Mutating a nanobody against phosphopantetheine adenylyltransferase

The target, bacterial phosphopantetheine adenylyltransferase: MSVNRRIAVYPGTFDPITLGHIDVLRRAGHIFDHVMVAVAPSDSKSPWFSLDERLAMAREACSDLPNVSVETLSGLTAEFARSRGAAVIIRGLRKFSDFEFEFDLAHANRLLAPEIETVVLMPSKEQFVTSSSFVKDIARHRIAAAADFVPPCVMPRLKAKMATLSK

The starting nanobody, numbered sequentially along the chain: QVQLQESGGGLVQPGGSLRLSCAASGSISNFVFQGWYRQAPGKQRELVAAISSSGTPGYADSVKGRFTISRDNAKNTVYLQMNSLKPEDTAVYYCTANRSNQRSLYWGQGTQVTVSS

Backbone model:
């Protein structure tokens, strides 16, 4: 009885947050009363932005979304969701190649926290390709074009990062 | 880079016990869960046990009460104690680890467990 089915967690690295992530958040708002964006503190890859930078961008990008909060993800997502009273983990699905991983991850979360459900939301066709990796690739080739794929607050941080990565 | 190596499989009679080990090489200090999958011939892979970084274990219904997962942090090793083994437990057992909730799933090569009289 400690979890609320109207509260969901949306976990990710958000390196950086993109309009694809925002699209998933808006779709989640049609289902849930509150969505908690949970930003991972570490990952197995070299992130472009520090945890603090990723939190700042996510908070700014979500500032005008009602009922969205942003926190640091600690430990297993399912245990984090439980500790916050959330009953649902939201995952965005963009590529069929990601489905097997998402399926395995959902099973692990269910085994470890059976009261927590995983829900997959598909982005709109306009945001189907929009991922942090896609944004990074565009930024390397044509930084100005990245503006079409990220919240406005992200562009200054992308430009600053590209200046430090100079080729 | 993390590499996982299973050991401890073998042939055992029904009712017997085995202890599987999964040793991790490389840095795995930031895992969020580790677990054991099994796959029998002609069947889909099944997650049978997992342990989170907080030390919380979880088990599939088919193994609850018979299998125990544990972790030795000093040795970077996860164990699966399998008691009261049944022929239905016959499978290749794979160790897995996730260093984040995002797309960082590592797999071992597998170890065969055979339960037959």
């Amino acid at each position: 009885m400690s979890v609320n089915r109207r509260i969901a967690v949306y976990p990710g690295t958000f390196d950086p947050i993109t309009l694809g992530h925002i699209d998933v958040l808006r779709r989640a708002g049609h289902i849930f009363d509150h969505v908690m964006v949970a930003v991972a503190p570490s990952d197995s890859k070299s992130p472009w932005f520090s945890l603090d930078e990723r939190l700042a961008m996510a908070r700014e990008a979500c500032s005008d979304l009602p009922n969205v909060s942003v926190e640091t993800l600690s430990g297993l997502t399912a245990e984090f969701a439980r500790s916050r009273g959330a009953a649902v983990i939201i995952r965005g699905l963009r590529k069929f190649s990601d489905f097997e991983f998402e399926f395995d991850l959902a099973h692990a979360n269910r085994l470890l926290a059976p009261e927590i459900e995983t829900v997959v939301l598909m982005p709109s066709k306009e945001q189907f390709v929009t991922s942090s990796s896609f944004v990074k690739d565009i930024a390397r080739h044509r930084i100005a074009a990245a503006a079409d794929f990220v919240p406005p607050c992200v562009m200054p941080r992308l430009k600053a990062k590209m200046a430090t990565l100079s080729k | 880079q993390v590499q996982l190596q299973e050991s401890g499989g073998g042939l055992v009679q029904p009712g017997g016990s085995l202890r599987l080990s999964c040793a991790a090489s490389g840095s795995i200090s930031n895992f969020v869960f580790q677990g054991w999958y099994r796959q029998a011939p002609g069947k889909q892979r099944e997650l049978v046990a997992a342990i989170s970084s907080s030390g919380t274990p979880g088990y599939a219904d088919s193994v609850k009460g018979r299998f125990t997962i544990s972790r030795d942090n000093a040795k970077n090793t996860v164990y699966l104690q399998m008691n009261s083994l049944k022929p239905e437990d016959t499978a290749v057992y794979y160790c897995t680890a996730n260093r984040s909730n995002q797309r960082s799933l590592y797999w071992g090569q597998g170890t065969q467990v055979t339960v037959s009289s």

All structures and binding outcomes here are computed predictions, not measurements.

What does S53D+N101G+Q102E do to the starting nanobody? S53 in CDR2 grazes target G75, while N101 and Q102 in CDR3 graze target L73 and F101. The mutant is predicted to improve binding and becomes the baseline. D53 hydrogen-bonds to the target's L76 backbone and binder E102 to target S44, gains that may outweigh placing D53 near the like-charged target E79.

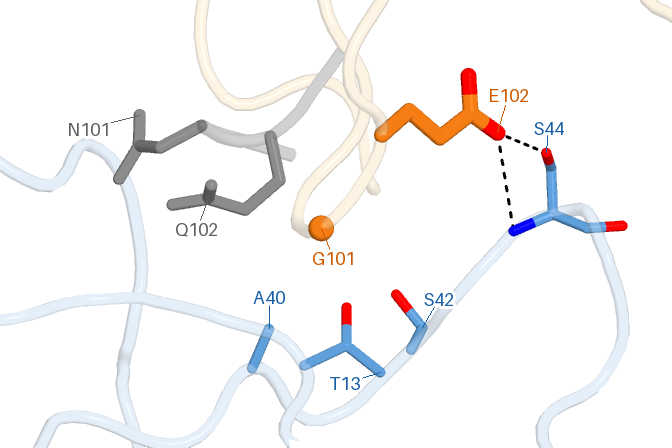
N101G+Q102E near target T13, A40, S42 and S44, with old side chains gray, new ones orange and target residues blue. Throughout, dashed lines are the polar contacts of just the one model drawn; a bond that most other predictions lack is treated as absent in the text.

How does I51T+G101M+R103I compare? I51 and G101 make only faint contacts, whereas R103 lies against target F101 and forms salt bridges with target D98 and E102. This mutant scores below the baseline. M101 reaches target L105, but isoleucine cannot form the salt bridges, a plausible cost, and binder V32 and F33 lose target L76.

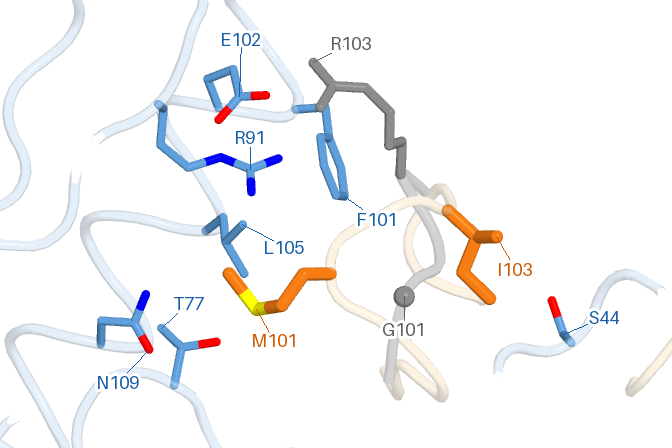
G101M+R103I amid target R91, F101, E102 and L105.

And I51M+E102P+R103L? I51 skims target L112, binder E102 bonds to target S44, and R103 supplies the salt bridges. Predicted binding is greatly impaired. P102 meets target G12, but the S44 bond, the bridges and D53's backbone bond disappear. Nonpolar side chains probably cannot make up for so much polar pairing.

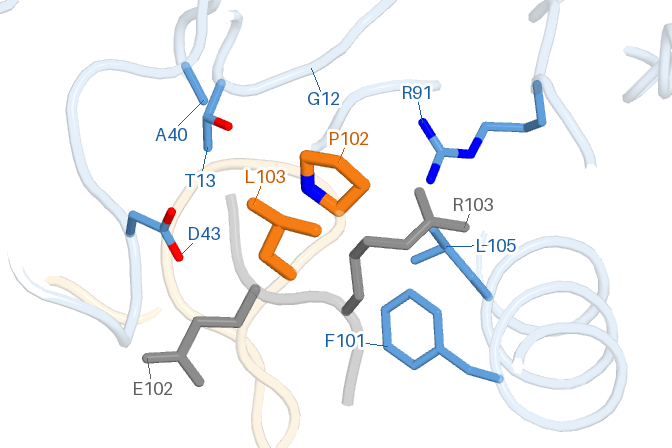
R103L+E102P near target G12, T13 and F101.

What happens with S52H+Y59F? In CDR2, S52 hydrogen-bonds to target E79 and Y59 brushes target L111. The pair scores far below the baseline. H52 gives up E79 to lean on target G75 and L76, while binder V32, F33 and D53 lose their hold on L76. The ring may be too bulky here.

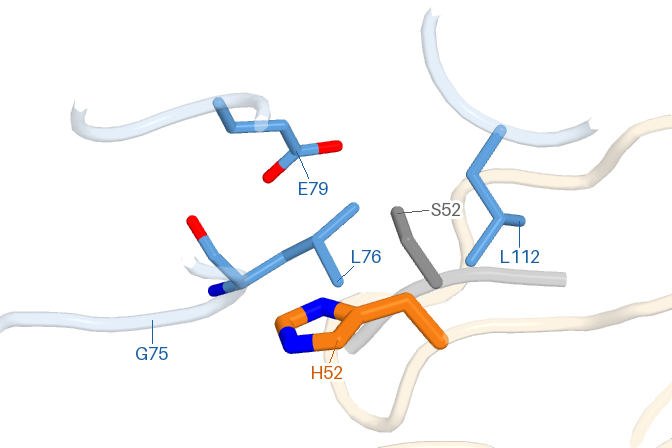
S52H beside target G75, L76 and E79.

Does N98Y+S104H make a difference? Both CDR3 residues lightly touch target F101, and N98 also grazes target L105. The mutant is predicted to improve binding, so it is the new baseline. Y98 rests against both helix residues, binder F33 gains target L105, and H104 stays peripheral. An aromatic ring covering this hydrophobic patch is the likeliest explanation, though neither mutation is tested alone.

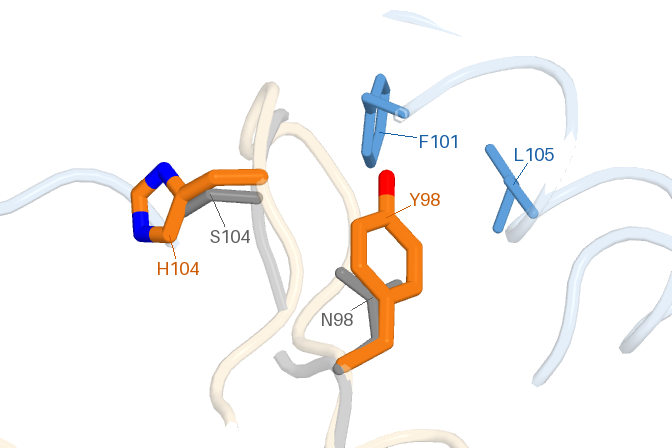
N98Y+S104H facing target F101 and L105.

What about I51M+G58V+L105I? I51 and G58 sit at the edge of target L112, with G58 also near L111, and binder L105 lies against target F101 and D104. The result falls far below the baseline. No reliable binding arrangement emerges, so contacts cannot explain it.

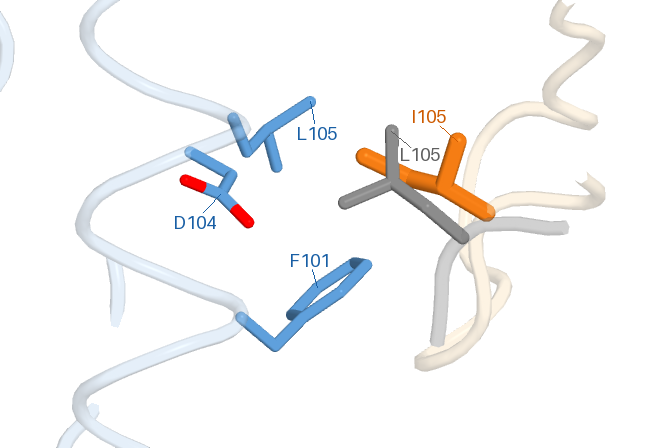
L105I with target F101, D104 and L105.

Where does D53S+P57M+S100A land? D53 bonds to the target's L76 backbone, P57 skims target L112, and S100 loosely borders target L73 and T77. It scores level with the baseline, which is kept. M57 and A100 remain marginal. S53 sheds both the bond and the repulsion from target E79, which may cancel out.

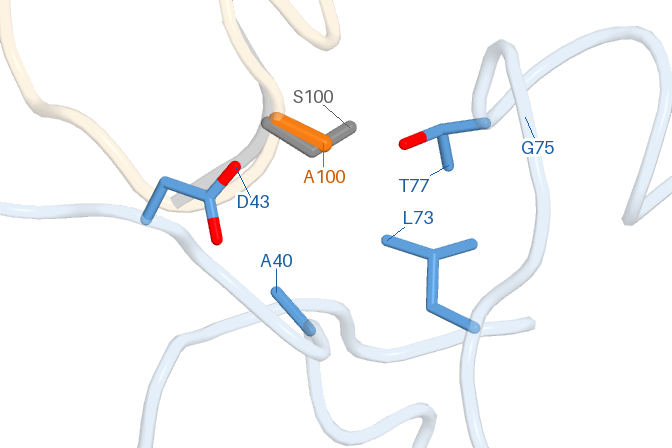
S100A near target A40, L73, G75 and T77.

How does A50I+S52N+R103F fare? A50 contacts target L112, S52 meets target L76 and E79, and R103 pairs with target D98. The combination is predicted to impair binding severely. I50 spreads onto target A108 and L111, but binder F33 loses L112, suggesting crowding. N52 keeps the E79 bond while binder S54 loses its own, and F103 forfeits the salt bridge.

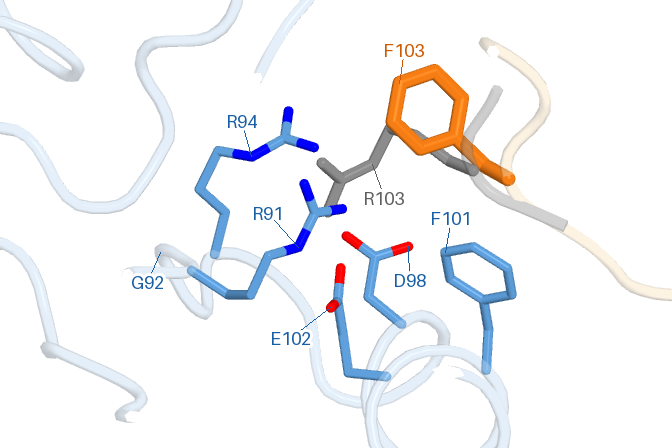
R103F among target R94, D98, F101 and E102.

What comes of S52N+Y98F? S52 shares target E79 with binder S54 and T56, and Y98 covers target F101 and L105. The mutant scores below the baseline. F98 retains that packing and N52 still bonds to E79, but S54 and T56 let go, and D53 loses its backbone bond. Asparagine probably disturbs the cluster of hydroxyls around the carboxylate.

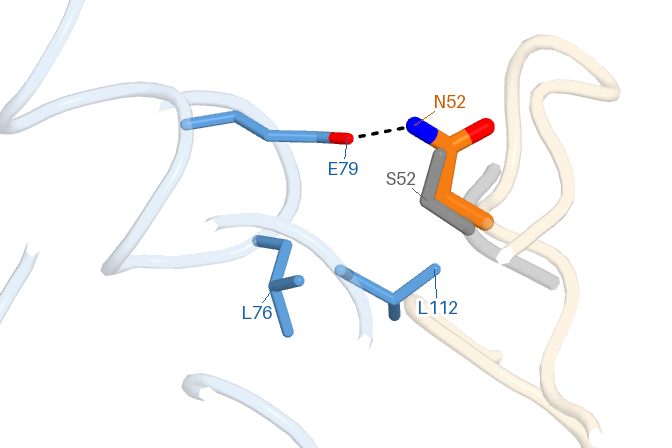
S52N beside target L76, E79 and L112.

What is the effect of V32A+Q34M+S100E? In CDR1, V32 contacts target G75 and L76 and Q34 has no stable partner, while S100 in CDR3 only skirts target L73 and T77. This one scores above the baseline and replaces it. A32 keeps L76, though binder F33 loses it, and M34 stays out of contact. Binder E100 settles against L73 and hydrogen-bonds to both the backbone and side chain of T77, so glutamate's reach and polar tip probably contribute.

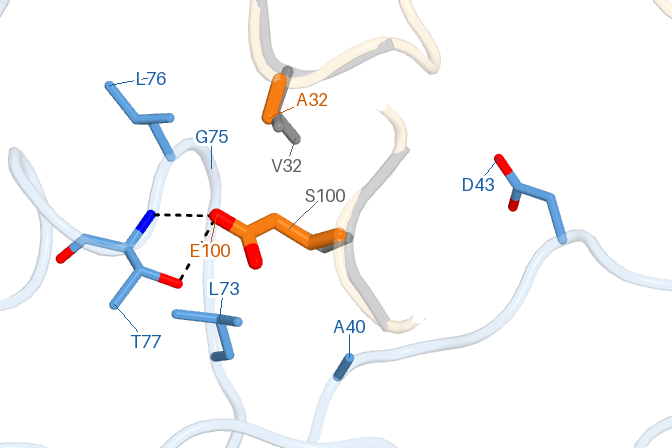
S100E+V32A near target L73, G75, L76 and T77.

How about S54D+R103W+L105I? S54 bonds to target E79, R103 bridges to target D98, and binder L105 contacts target F101 and D104. The mutant is predicted to impair binding. I105 preserves its contacts and W103 lies against target R94 and F101, but the bridge is gone and D54 brings negative charge up to E79. Either electrostatic change could be responsible.

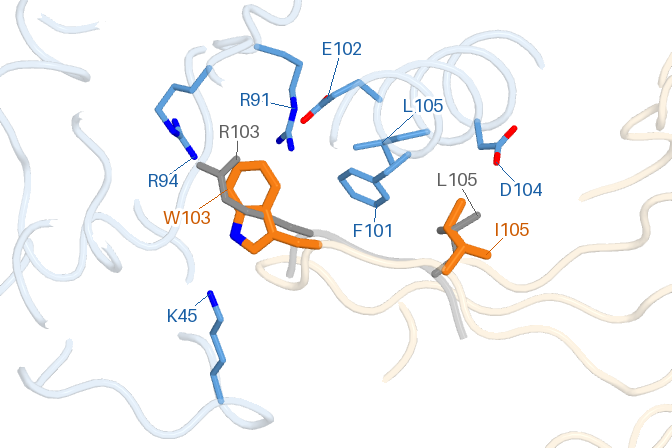
R103W+L105I against target R94, F101 and D104.

Does T56E+Y59R matter? T56 hydrogen-bonds to target E79, and Y59 brushes target L111. Predicted binding is essentially unchanged, and the baseline stays. Both replacements make only glancing contact. T56's bond appears dispensable, perhaps because binder S52 and S54 still hold E79.

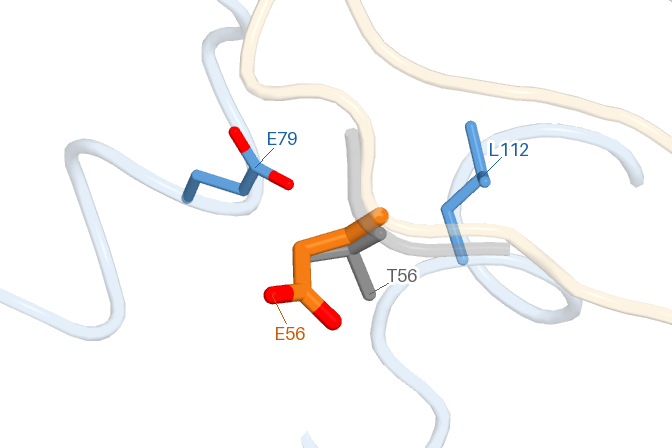
T56E near target E79 and L112.

What follows from N30G+S52G+Y98D? N30 in CDR1 bonds to target D43, S52 bonds to target E79, and Y98 covers target F101 and L105. The mutant scores far below the baseline. The glycines lose those bonds, D98 in the binder hardly reaches the hydrophobic patch, and binder E100 releases target T77. The damage is probably cumulative.

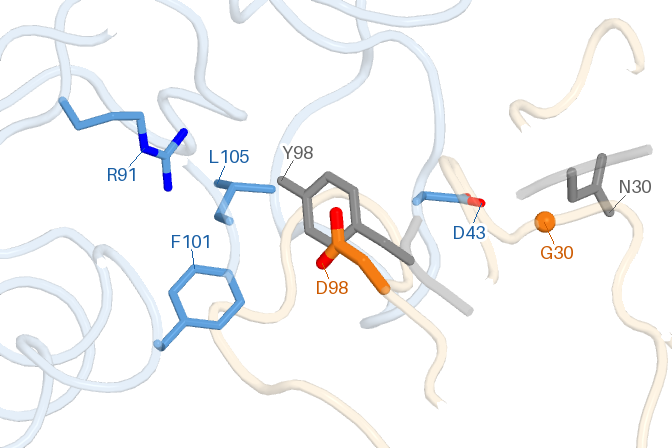
Y98D+N30G with target D43, F101 and L105.

How does S52R+H104E turn out? S52 bonds to target E79, and H104 just reaches target F101. A large impairment of binding is predicted. Binder E104 remains peripheral, and R52 forms a salt bridge with E79, yet binder S54 and T56 lose their bonds to it. Even with complementary charge, a long side chain seems to displace its neighbours.

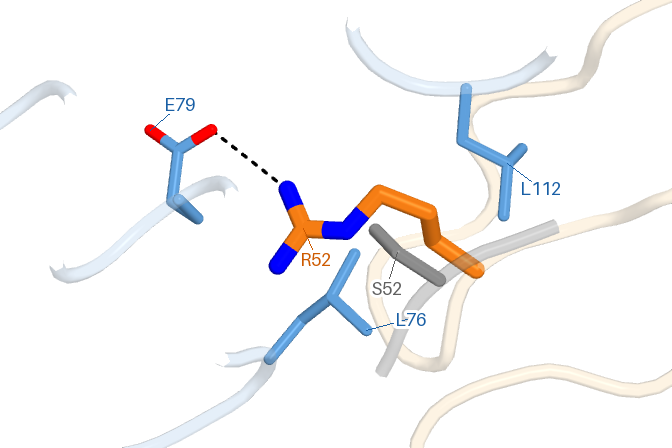
S52R beside target L76, E79 and L112.

What does F33W+D53L+E102Y bring? F33 spans target L105, A108 and L112, D53 now merely sits near target E79, and binder E102 grazes target F101. It scores below the baseline. Y102 finds target K45, but L53 has no lasting contact and W33 loses L105. Tryptophan may fit this helix face less well than phenylalanine.

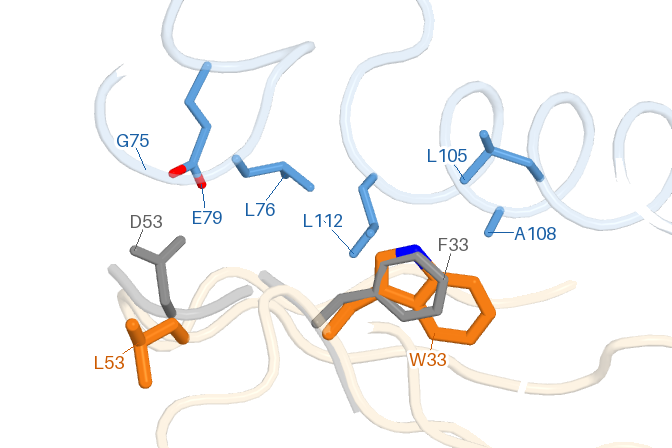
F33W+D53L near target E79, L105, A108 and L112.

And S52N+D53Y+E100M? S52 bonds to target E79, D53 lies nearby, and binder E100 grips target T77. The mutant is predicted to impair binding sharply. All three replacements contact target L76, but methionine drops the T77 bonds, and with N52 holding E79, binder S54 and T56 again detach. The added packing apparently does not repay these hydrogen bonds.

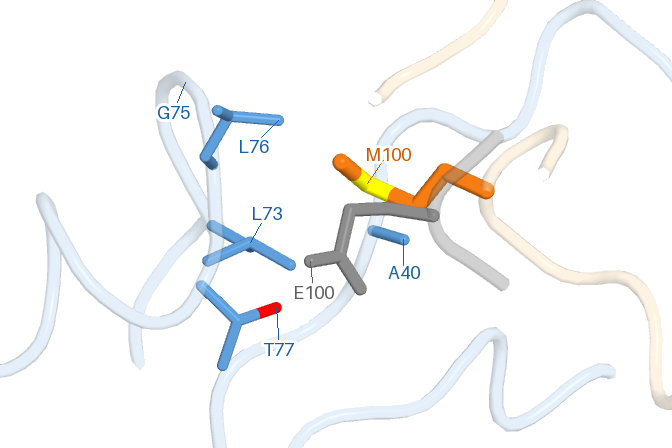
E100M near target L73, L76 and T77.

What about S54G+G101D? S54 bonds to target E79, and G101 skims target T13 and A40. The pair scores far below the baseline. G54 loses contact, binder T56 releases E79, and D101 presses on target S42 as binder E100 loses its bond to the T77 backbone. A side chain at 101 may shift CDR3, although the missing serine could matter as much.

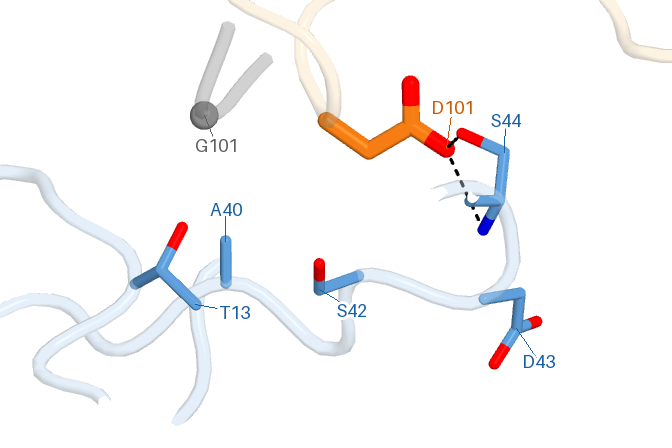
G101D near target T13, A40 and S42.

The best design overall carries V32A+Q34M+S53D+N98Y+S100E+N101G+Q102E+S104H. It scores far above the start, with a confidently predicted interface.

Its sequence: QVQLQESGGGLVQPGGSLRLSCAASGSISNFAFMGWYRQAPGKQRELVAAISDSGTPGYADSVKGRFTISRDNAKNTVYLQMNSLKPEDTAVYYCTAYREGERHLYWGQGTQVTVSS

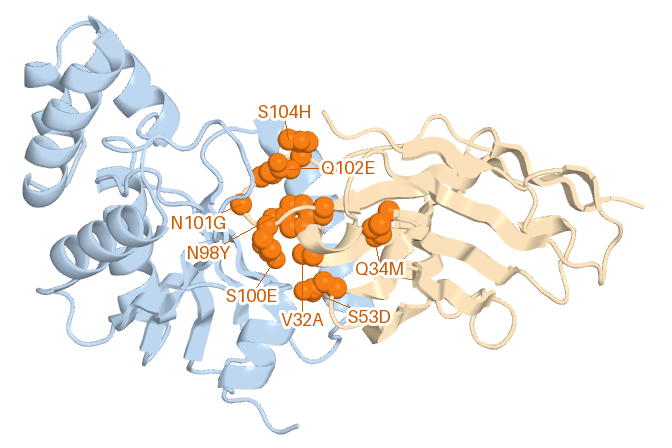
The final complex, with the target pale blue, the binder pale orange and side chains that differ from the start as orange spheres.

What does this target want from a binder? The predictions favor hydrophobic cover for the target's helical F101, L105, A108, L111 and L112, supplied by aromatic binder residues F33 and Y98 with aliphatic L47, A50 and L105. Around that patch they favor polar partners: serines at binder 52 and 54 for target E79, glutamate at binder 100 for target T77, and binder R103 for target D98. Binder N30 also bonds to target D43, and framework R45, never mutated, bridges to target E100 and D104. Binder positions 56, 57 and 59 appear more tolerant.

The predictions disfavor replacing binder S52 or S54, making R103 hydrophobic, or giving up glycine at 101, since every mutant doing so scores below its baseline. Because mutations always come in groups, these single-position preferences remain inferences.